# Nanobody substitutions against a Bacteroidales PfkB domain protein

The starting design is a 126-residue nanobody that sits on its target through CDR2 and CDR3. The target is a carbohydrate kinase PfkB domain-containing protein from Bacteroidales, possibly just one domain of it.

Target sequence: MRRIYTLGETVLDIIFRDNLPVAANPGGSMLNASVTLGRLGAPVYFISEFGNDQVGNMSNKFLCSNGVNTDFCHRYDNGKSAIALAFLDEHQNASYSFYKLYPEKRLNIDIPLITKDDMLMFGSYYGISAEIRDTVLKLLNLAKNQDH

Starting nanobody: EVQLVESGGGLVQPGGSLRLSCAASGRAFSRLSVAWFRQAPGQEREFVAGILWRRGVKLYADSVRGRFTNSRDNSKNTLYLQMNSLRAEDTAVYYCAASSINSLYEVMDLDEYDYWGQGTLVTVSS

Predicted starting complex, target first:
Amino acid sequence: MRRIYTLGETVLDIIFRDNLPVAANPGGSMLNASVTLGRLGAPVYFISEFGNDQVGNMSNKFLCSNGVNTDFCHRYDNGKSAIALAFLDEHQNASYSFYKLYPEKRLNIDIPLITKDDMLMFGSYYGISAEIRDTVLKLLNLAKNQDH
Amino acid sequence: EVQLVESGGGLVQPGGSLRLSCAASGRAFSRLSVAWFRQAPGQEREFVAGILWRRGVKLYADSVRGRFTNSRDNSKNTLYLQMNSLRAEDTAVYYCAASSINSLYEVMDLDEYDYWGQGTLVTVSS
């Protein structure tokens, strides 16, 4: 009945210690919120983007296995899934780098029909970035027009 | 519910040191990423140092790297910021912040933090 739409960036965190990988976890504030809602059995639909590559497959599998609907996650072929590398020293201080190779056309999805009973959640940075702003505006305009 | 209270601010000469504390109350402190932000008059609040709760990964702003050391004691629910080699430009109100975020790129983003302390003033002046 009531759908919860979340909108956010997805970045895979890869952690190294002593030159060996020790963890790889999909990250993002709205990704984490989506997983929490999915674990609670809520009808959560995550709006995001990641590559049609192994990193994107990891993120998609993680979301789905936690009850999150990924029908509105753009799987792009002309880019690479975003990753963050962190190299820890013995004091847990990180040397880190972000690698993002997004396609020219961002969030290329069929815009979901958002009704008045639905909820839309998003963080301010990703949702207001120049590259994503037009899609967010379309979502908000559709939500206003479906006020019944 | 988490409440954060900073302490340890004060007046110090350039080159001096201060140690800030942030006492947290509420549950699950060990599952919160924590950070220090600061705000000088007329400036936007900026990231200083943070600790990601998962695996304890520590991050620092370039302007403080090597001079400031961030640490946490989960048994005391306390976050510490040791500030050495202080400069006039370190003058600011320092804020403690906490959130359930667990990603590297978000720990530096002030908009990702749900809980904030009231701040403690640090003045570096001769």

Numbering is sequential along each chain, not by an antibody scheme. Each effect reported here rests on a model's assessment of a predicted interface, so neither structures nor outcomes are measured.

In CDR2, the backbone of K58 pairs with target strand residues Q92 and A94, while V57 rests on target L88 and L59 on target Y96. In CDR3, L104 lies against target D13, I15, A84 and A86, Y105 against V11, G28 and F98, and M108 against Y96 and F98. The binder's N102 hydrogen-bonds to target N32, and its E106 and E112 to target S29.

Each round alters the template, meaning the best design so far, and is compared with it. All substitutions are in the nanobody.

## Round 1: M108I

M108I is predicted to bind more tightly and becomes the template. Isoleucine touches the same target aromatics as methionine, Y96 and F98, while binder N102 loses its hydrogen bond to target N32. The contacts do not explain the gain, though a less flexible hydrophobic side chain may cost less to settle against these rings.

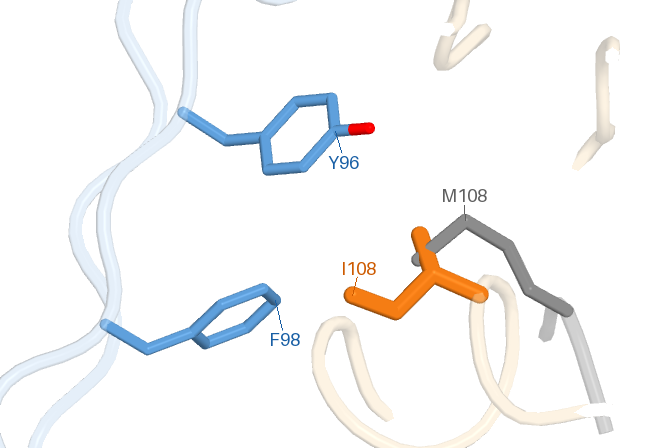
M108I beside target Y96 and F98, with the old side chain in gray, the new one in orange and target residues in blue. Here and below, any dashes link polar atoms that lie close in one sampled model; the text counts only contacts that most of the models share.

## Round 2: Y105H, E106D and E112Q

Together, Y105H, E106D and E112Q are expected to reduce affinity, so the template stays. H105 keeps target V11 and F98 but leaves G28, and hydrogen-bonds to the E9 side chain instead of its backbone. The shorter D106 retains the bond to the target S29 backbone but not to its hydroxyl. Q112 bonds to S29, which E112 only grazes in this template. Thinner CDR3 packing may contribute, but no substitution is isolated.

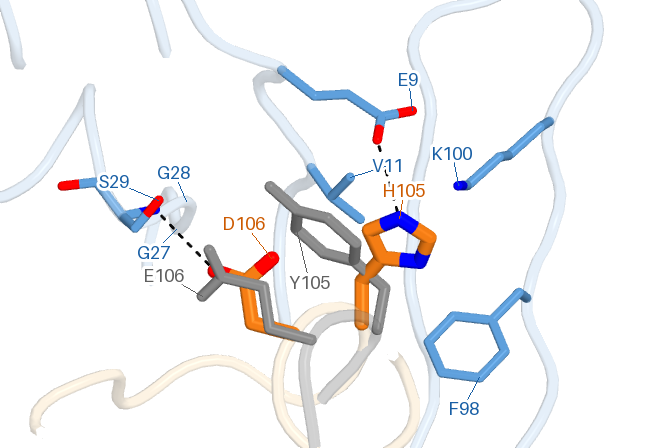
Y105H and E106D near target E9, V11, G28, S29 and F98.

## Round 3: L104R, E106Q and E112D

The variant with L104R, E106Q and E112D is predicted to bind far more weakly and is dropped. It has no reliable placement, so its contacts are unknown. Arginine brings a long, charged side chain to where leucine meets target I15, A84 and A86, a plausible mismatch despite the nearby D13. Removing the charge at 106 or shortening 112, both beside target S29, could also matter.

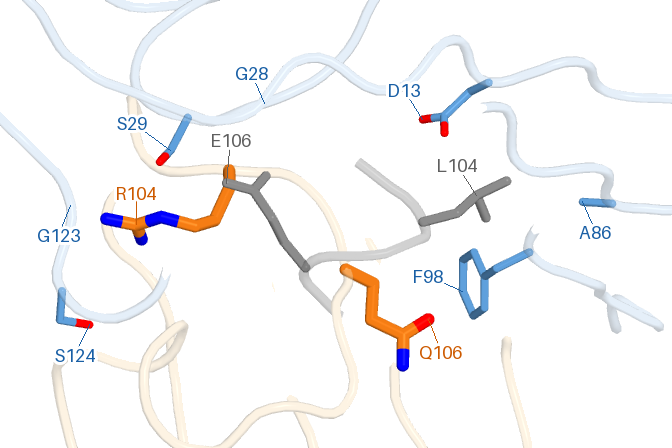
L104R and E106Q laid onto the template's pose, near target D13, G28, S29, A86 and F98.

## Round 4: V57I and D111F

Pairing V57I with D111F is expected to enhance affinity, and both enter the template. Position 57 still lies on target L88, now with an extra carbon, and position 111 still lies on target Y125, now with an aromatic ring in place of a carboxylate. Binder K58 stops packing against target Q92. Both substitutions plausibly bury more nonpolar surface, but their shares cannot be separated.

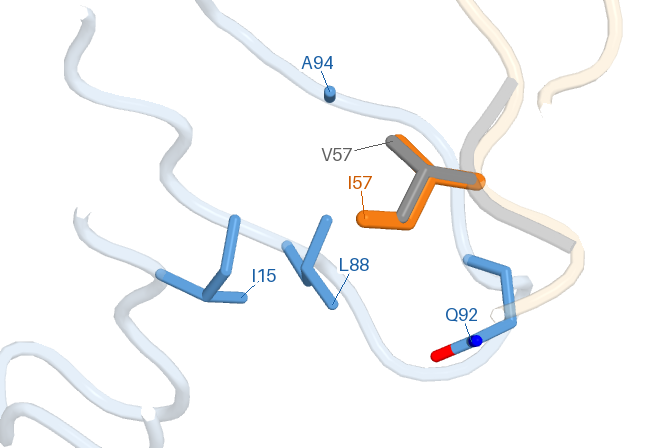
V57I among target I15, L88, Q92 and A94.

## Round 5: I57Y and E106H

With I57Y and E106H, the design is predicted to bind much more weakly, and the template is kept. The model cannot place this variant with confidence. Tyrosine may be too bulky beside target L88, and histidine gives up the carboxylate that accepts hydrogen bonds from target S29. Either could be responsible.

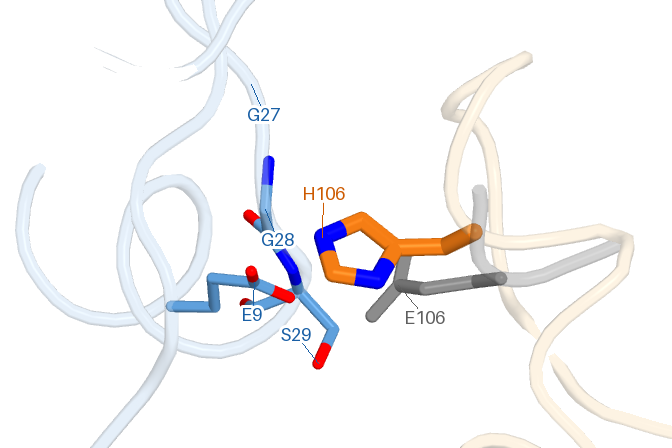
E106H near target E9, G27, G28 and S29.

## Round 6: G56D

G56D leaves predicted affinity about the same and is not adopted. Both glycine and aspartate only brush target Q92, so the added charge probably sits too far out to matter.

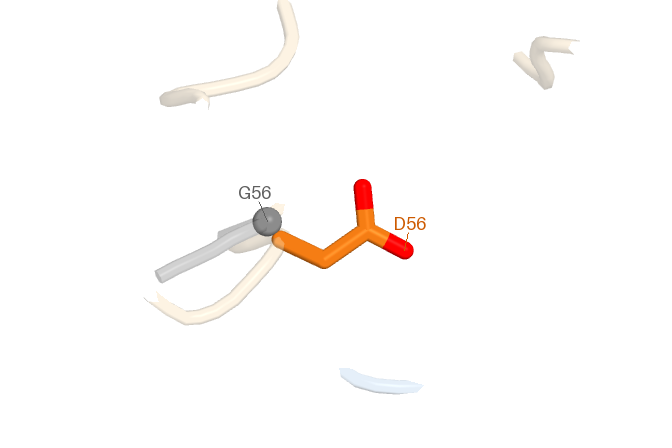
G56D, with no target residue close enough to be drawn.

## Round 7: K58R, L59F and Y105W

Combining K58R, L59F and Y105W is expected to reduce affinity, and none is retained. R58 preserves the backbone pairing and rests on target N93, while F59 adds target A94 to its Y96 contact. W105 covers the same residues as tyrosine but lacks its bond to the target E9 backbone. Binder S103 gains a bond to the target G28 backbone, and binder Y60 loses the backbone bond it makes to target Y96 in the template. The larger side chains may shift the fit, offsetting their added contacts.

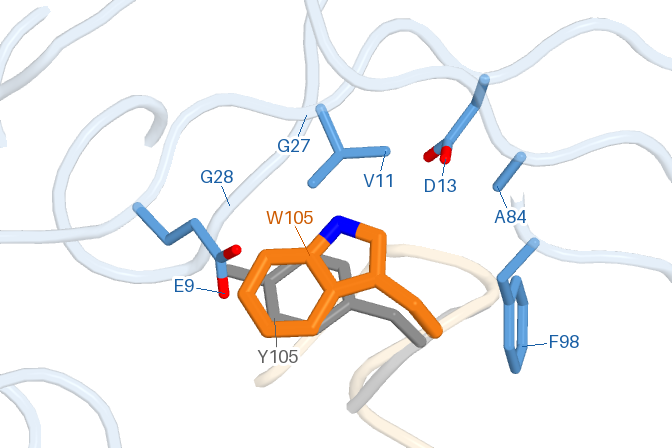
Y105W among target E9, V11, G28 and F98.

## Round 8: S103A and I108Y

S103A with I108Y is predicted to bind far more weakly, leaving the template as it is. No dependable pose emerges. Alanine removes a hydroxyl beside target G27, and tyrosine may crowd Y96 and F98, which accommodate both isoleucine and methionine. The two effects cannot be told apart.

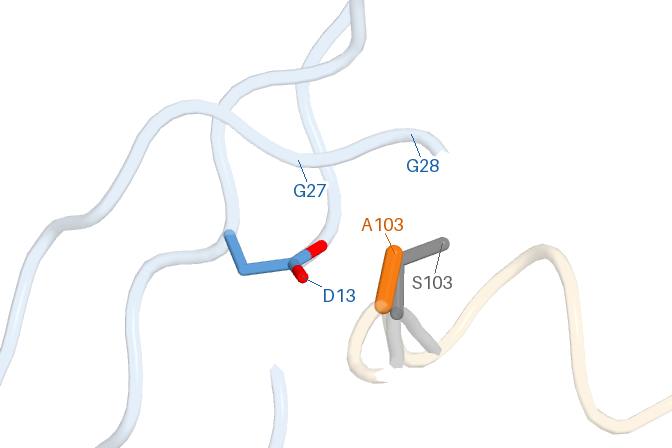
S103A near target D13, G27 and G28.

## Round 9: R55Y, K58P and N102T

A sharp reduction in affinity is expected from R55Y, K58P and N102T, and the variant is discarded. Its position on the target is uncertain. Proline has no backbone NH, so it cannot fully reproduce the pairing of K58 with target Q92 and A94, making it a likely contributor. In the template, R55 bonds to target Q92 through its backbone and N102 is only marginally in contact.

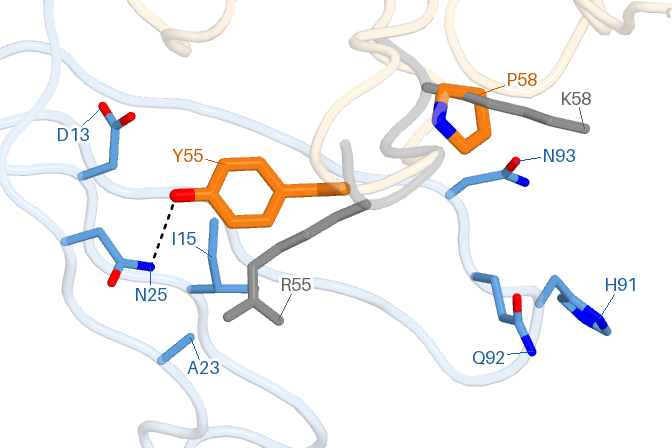
R55Y and K58P near target A23, H91, Q92 and N93.

## Round 10: K58N and N102H

The design carrying K58N and N102H is predicted to bind more weakly and does not replace the template. N58 keeps the strand pairing and adds hydrogen bonds to target N93 and the H91 backbone. H102 skims target N32 and loses a faint contact with D13. These contacts do not explain the decline, and they show that extra hydrogen bonds need not improve a prediction.

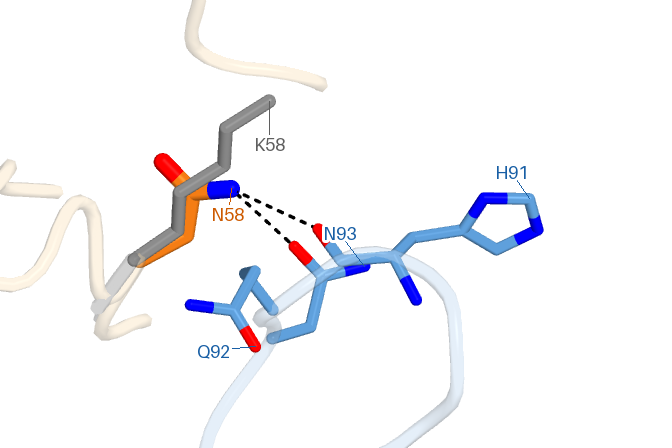
K58N beside target H91, Q92 and N93.

## Round 11: L59W, Y105R and I108M

L59W, Y105R and I108M are expected to reduce affinity greatly, and the template stands. The model finds no convincing arrangement. I108M reverses the gain of round 1, tryptophan adds bulk against target Y96, and arginine puts a charge against the nonpolar V11 and F98. All three could disturb the hydrophobic center of the interface.

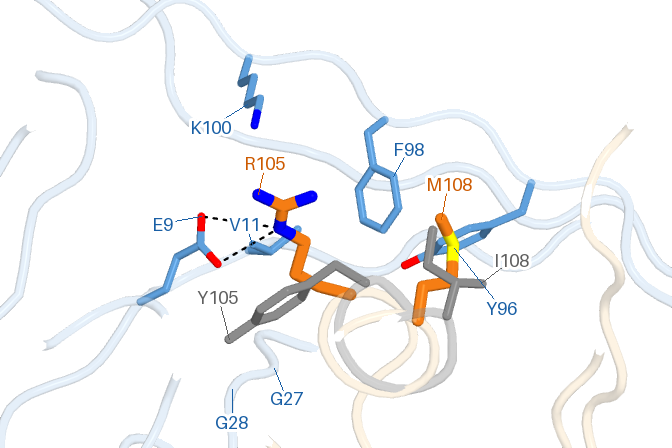
Y105R and I108M near target E9, V11, Y96 and F98.

## Round 12: K58G and N102T

With K58G and N102T, the nanobody is predicted to bind far more weakly, so neither is kept. G58 still pairs with target Q92 and A94, and T102 hydrogen-bonds to target N32, but binder Y60 loses its backbone bond to target Y96. Glycine may loosen the paired strand, although the contacts hardly account for so large a drop.

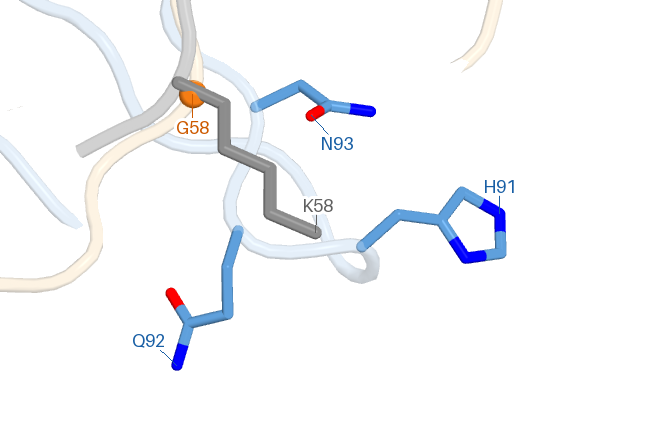
K58G beside target H91, Q92 and N93.

## Round 13: R54P, Y105I and E106D

R54P, Y105I and E106D together are expected to enhance affinity, and all three join the template. Position 54 has no consistent target contact before or after, though proline may stiffen CDR2. I105 keeps target V11 and F98 while giving up E9 and G28. D106 stays on target G28 and S29, bonding only to the S29 backbone.

Elsewhere, binder S103 and D109 gain bonds to the backbones of target G28 and Y125, respectively, and K58 packs against Q92 again. Smaller side chains may let CDR3 seat more closely. E106D also appears in the weaker prediction of round 2, so its own effect is unresolved.

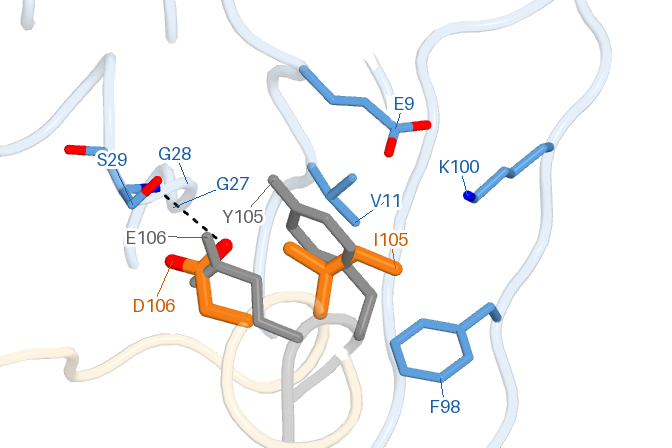
Y105I and E106D near target E9, V11, G28, S29 and F98.

## Round 14: R55Y, K58H and L104K

The combination of R55Y, K58H and L104K is predicted to bind much more weakly and is set aside. It yields no trustworthy pose. Like arginine in round 3, lysine at 104 would bring charge to the largely nonpolar patch of target A84, A86 and F98. The CDR2 substitutions could also unsettle the backbone bonds to target Q92 and A94.

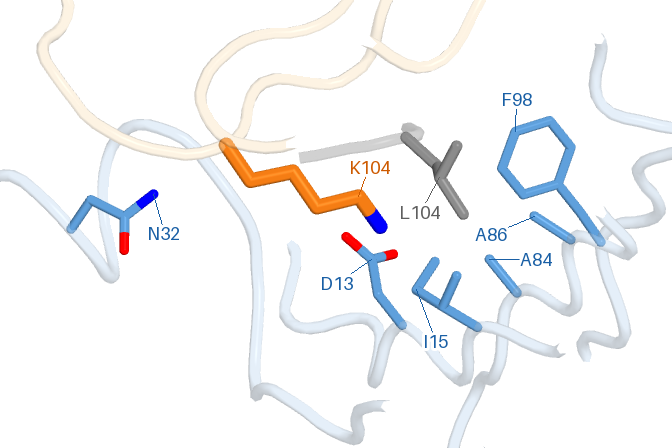
L104K laid onto the template's pose, among target D13, I15, A84, A86 and F98.

## Round 15: I57V, L59G and E112R

I57V, L59G and E112R are expected to reduce affinity severely, and the template is unchanged. The variant cannot be positioned reliably. Valine trims the side chain lying on target I15 and L88, and glycine removes the one on Y96. Arginine reverses the charge of a residue that now bonds to target S29 and touches S124. Any of these could contribute.

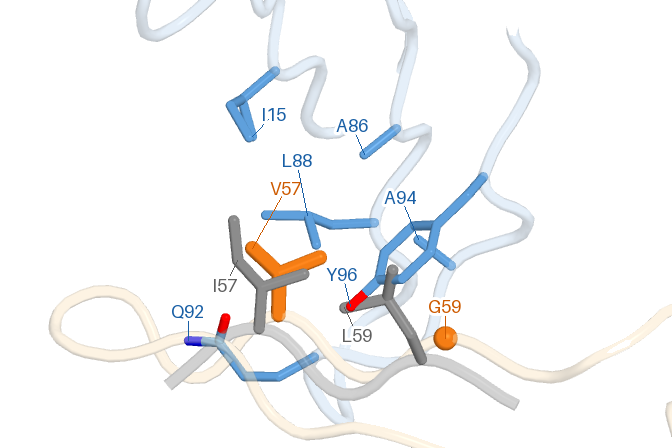
I57V and L59G near target I15, L88, A94 and Y96.

## Round 16: F111M

F111M is predicted to bind about as tightly as the template, which keeps phenylalanine. Methionine meets the same target residues, S124, Y125 and I128. This suggests that a sizeable hydrophobic side chain serves here whether or not it is aromatic.

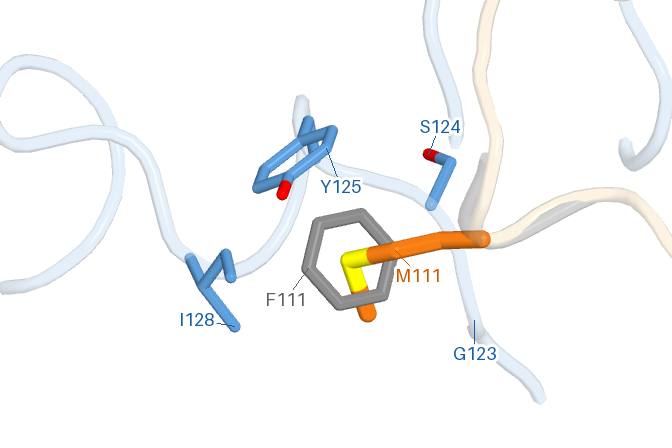
F111M beside target S124, Y125 and I128.

## Round 17: K58P, N102K and D106T

Introducing K58P, N102K and D106T is expected to reduce affinity drastically, and none is carried forward. As in round 9, a design with proline at 58 has no well-defined pose, consistent with broken strand pairing. However, the other substitutions also replace the binder's hydrogen-bond partners for target N32 and S29, so proline cannot take all the blame.

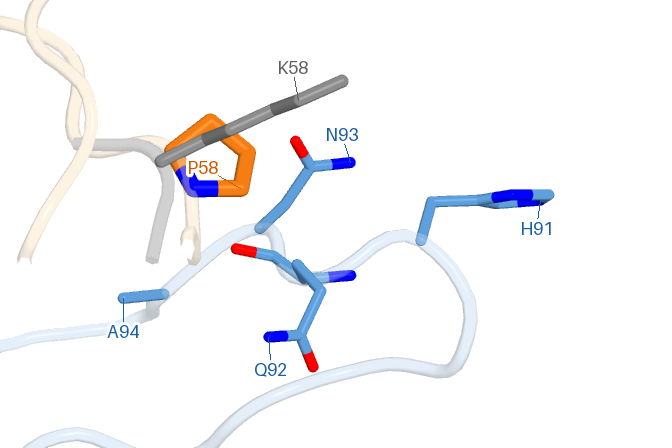
K58P laid onto the template's pose, beside target H91, Q92, N93 and A94.

## Round 18: L104F

L104F is predicted to bind more weakly, so leucine stays. Phenylalanine keeps the backbone bond to target D13 and the packing on D13, A86 and F98, but trades A84 for I15. Binder K58 also loses its packing on target Q92. The flat ring probably fits this patch less well than branched leucine does.

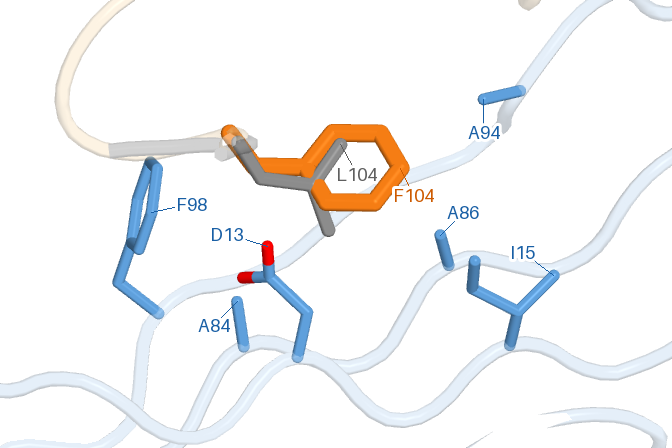
L104F among target D13, I15, A84, A86 and F98.

## The resulting design

The best design overall is the template from round 13, carrying R54P, V57I, Y105I, E106D, M108I and D111F. It is predicted to bind far more tightly than the start, and its interface is modelled with confidence.

Final nanobody: EVQLVESGGGLVQPGGSLRLSCAASGRAFSRLSVAWFRQAPGQEREFVAGILWPRGIKLYADSVRGRFTNSRDNSKNTLYLQMNSLRAEDTAVYYCAASSINSLIDVIDLFEYDYWGQGTLVTVSS

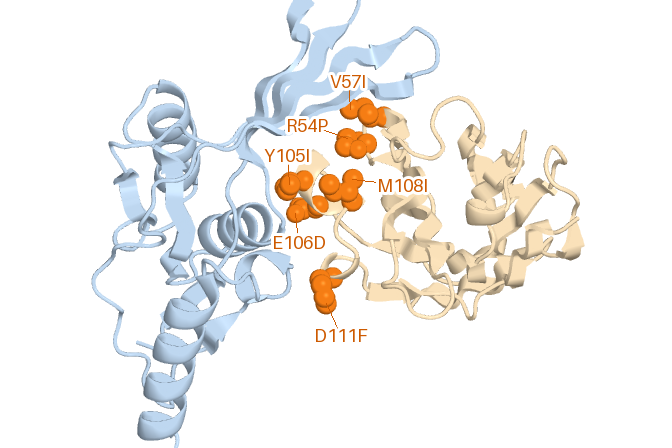
The whole final complex, with the target in pale blue, the binder in pale orange and side chains that differ from the start as orange spheres.

## What this target wants from a binder

The predictions favor medium-sized aliphatic side chains against the target's strands: binder I57 on I15 and L88, L59 on Y96, L104 on A84, A86 and F98, I105 on V11 and F98, and I108 on F98. At binder position 111, phenylalanine and methionine suit target Y125 and I128 about equally. Only the preferences at 104 (leucine over phenylalanine), 108 (isoleucine over methionine) and 111 are supported by single substitutions.

Polar contacts frame this core. The favored design pairs the backbone of binder K58 with target Q92 and A94, and that of Y60 with Y96. Its N102 and S103 hydrogen-bond to target N32, and its acidic D106 and E112 to target S29.

The predictions disfavor designs that replace K58, especially with proline or glycine, put positive charge at 104 or 105, add aromatic bulk at 57, 59 or 108, or remove the acid at 106. These warnings come from combined substitutions, so they point to risks without establishing individual causes.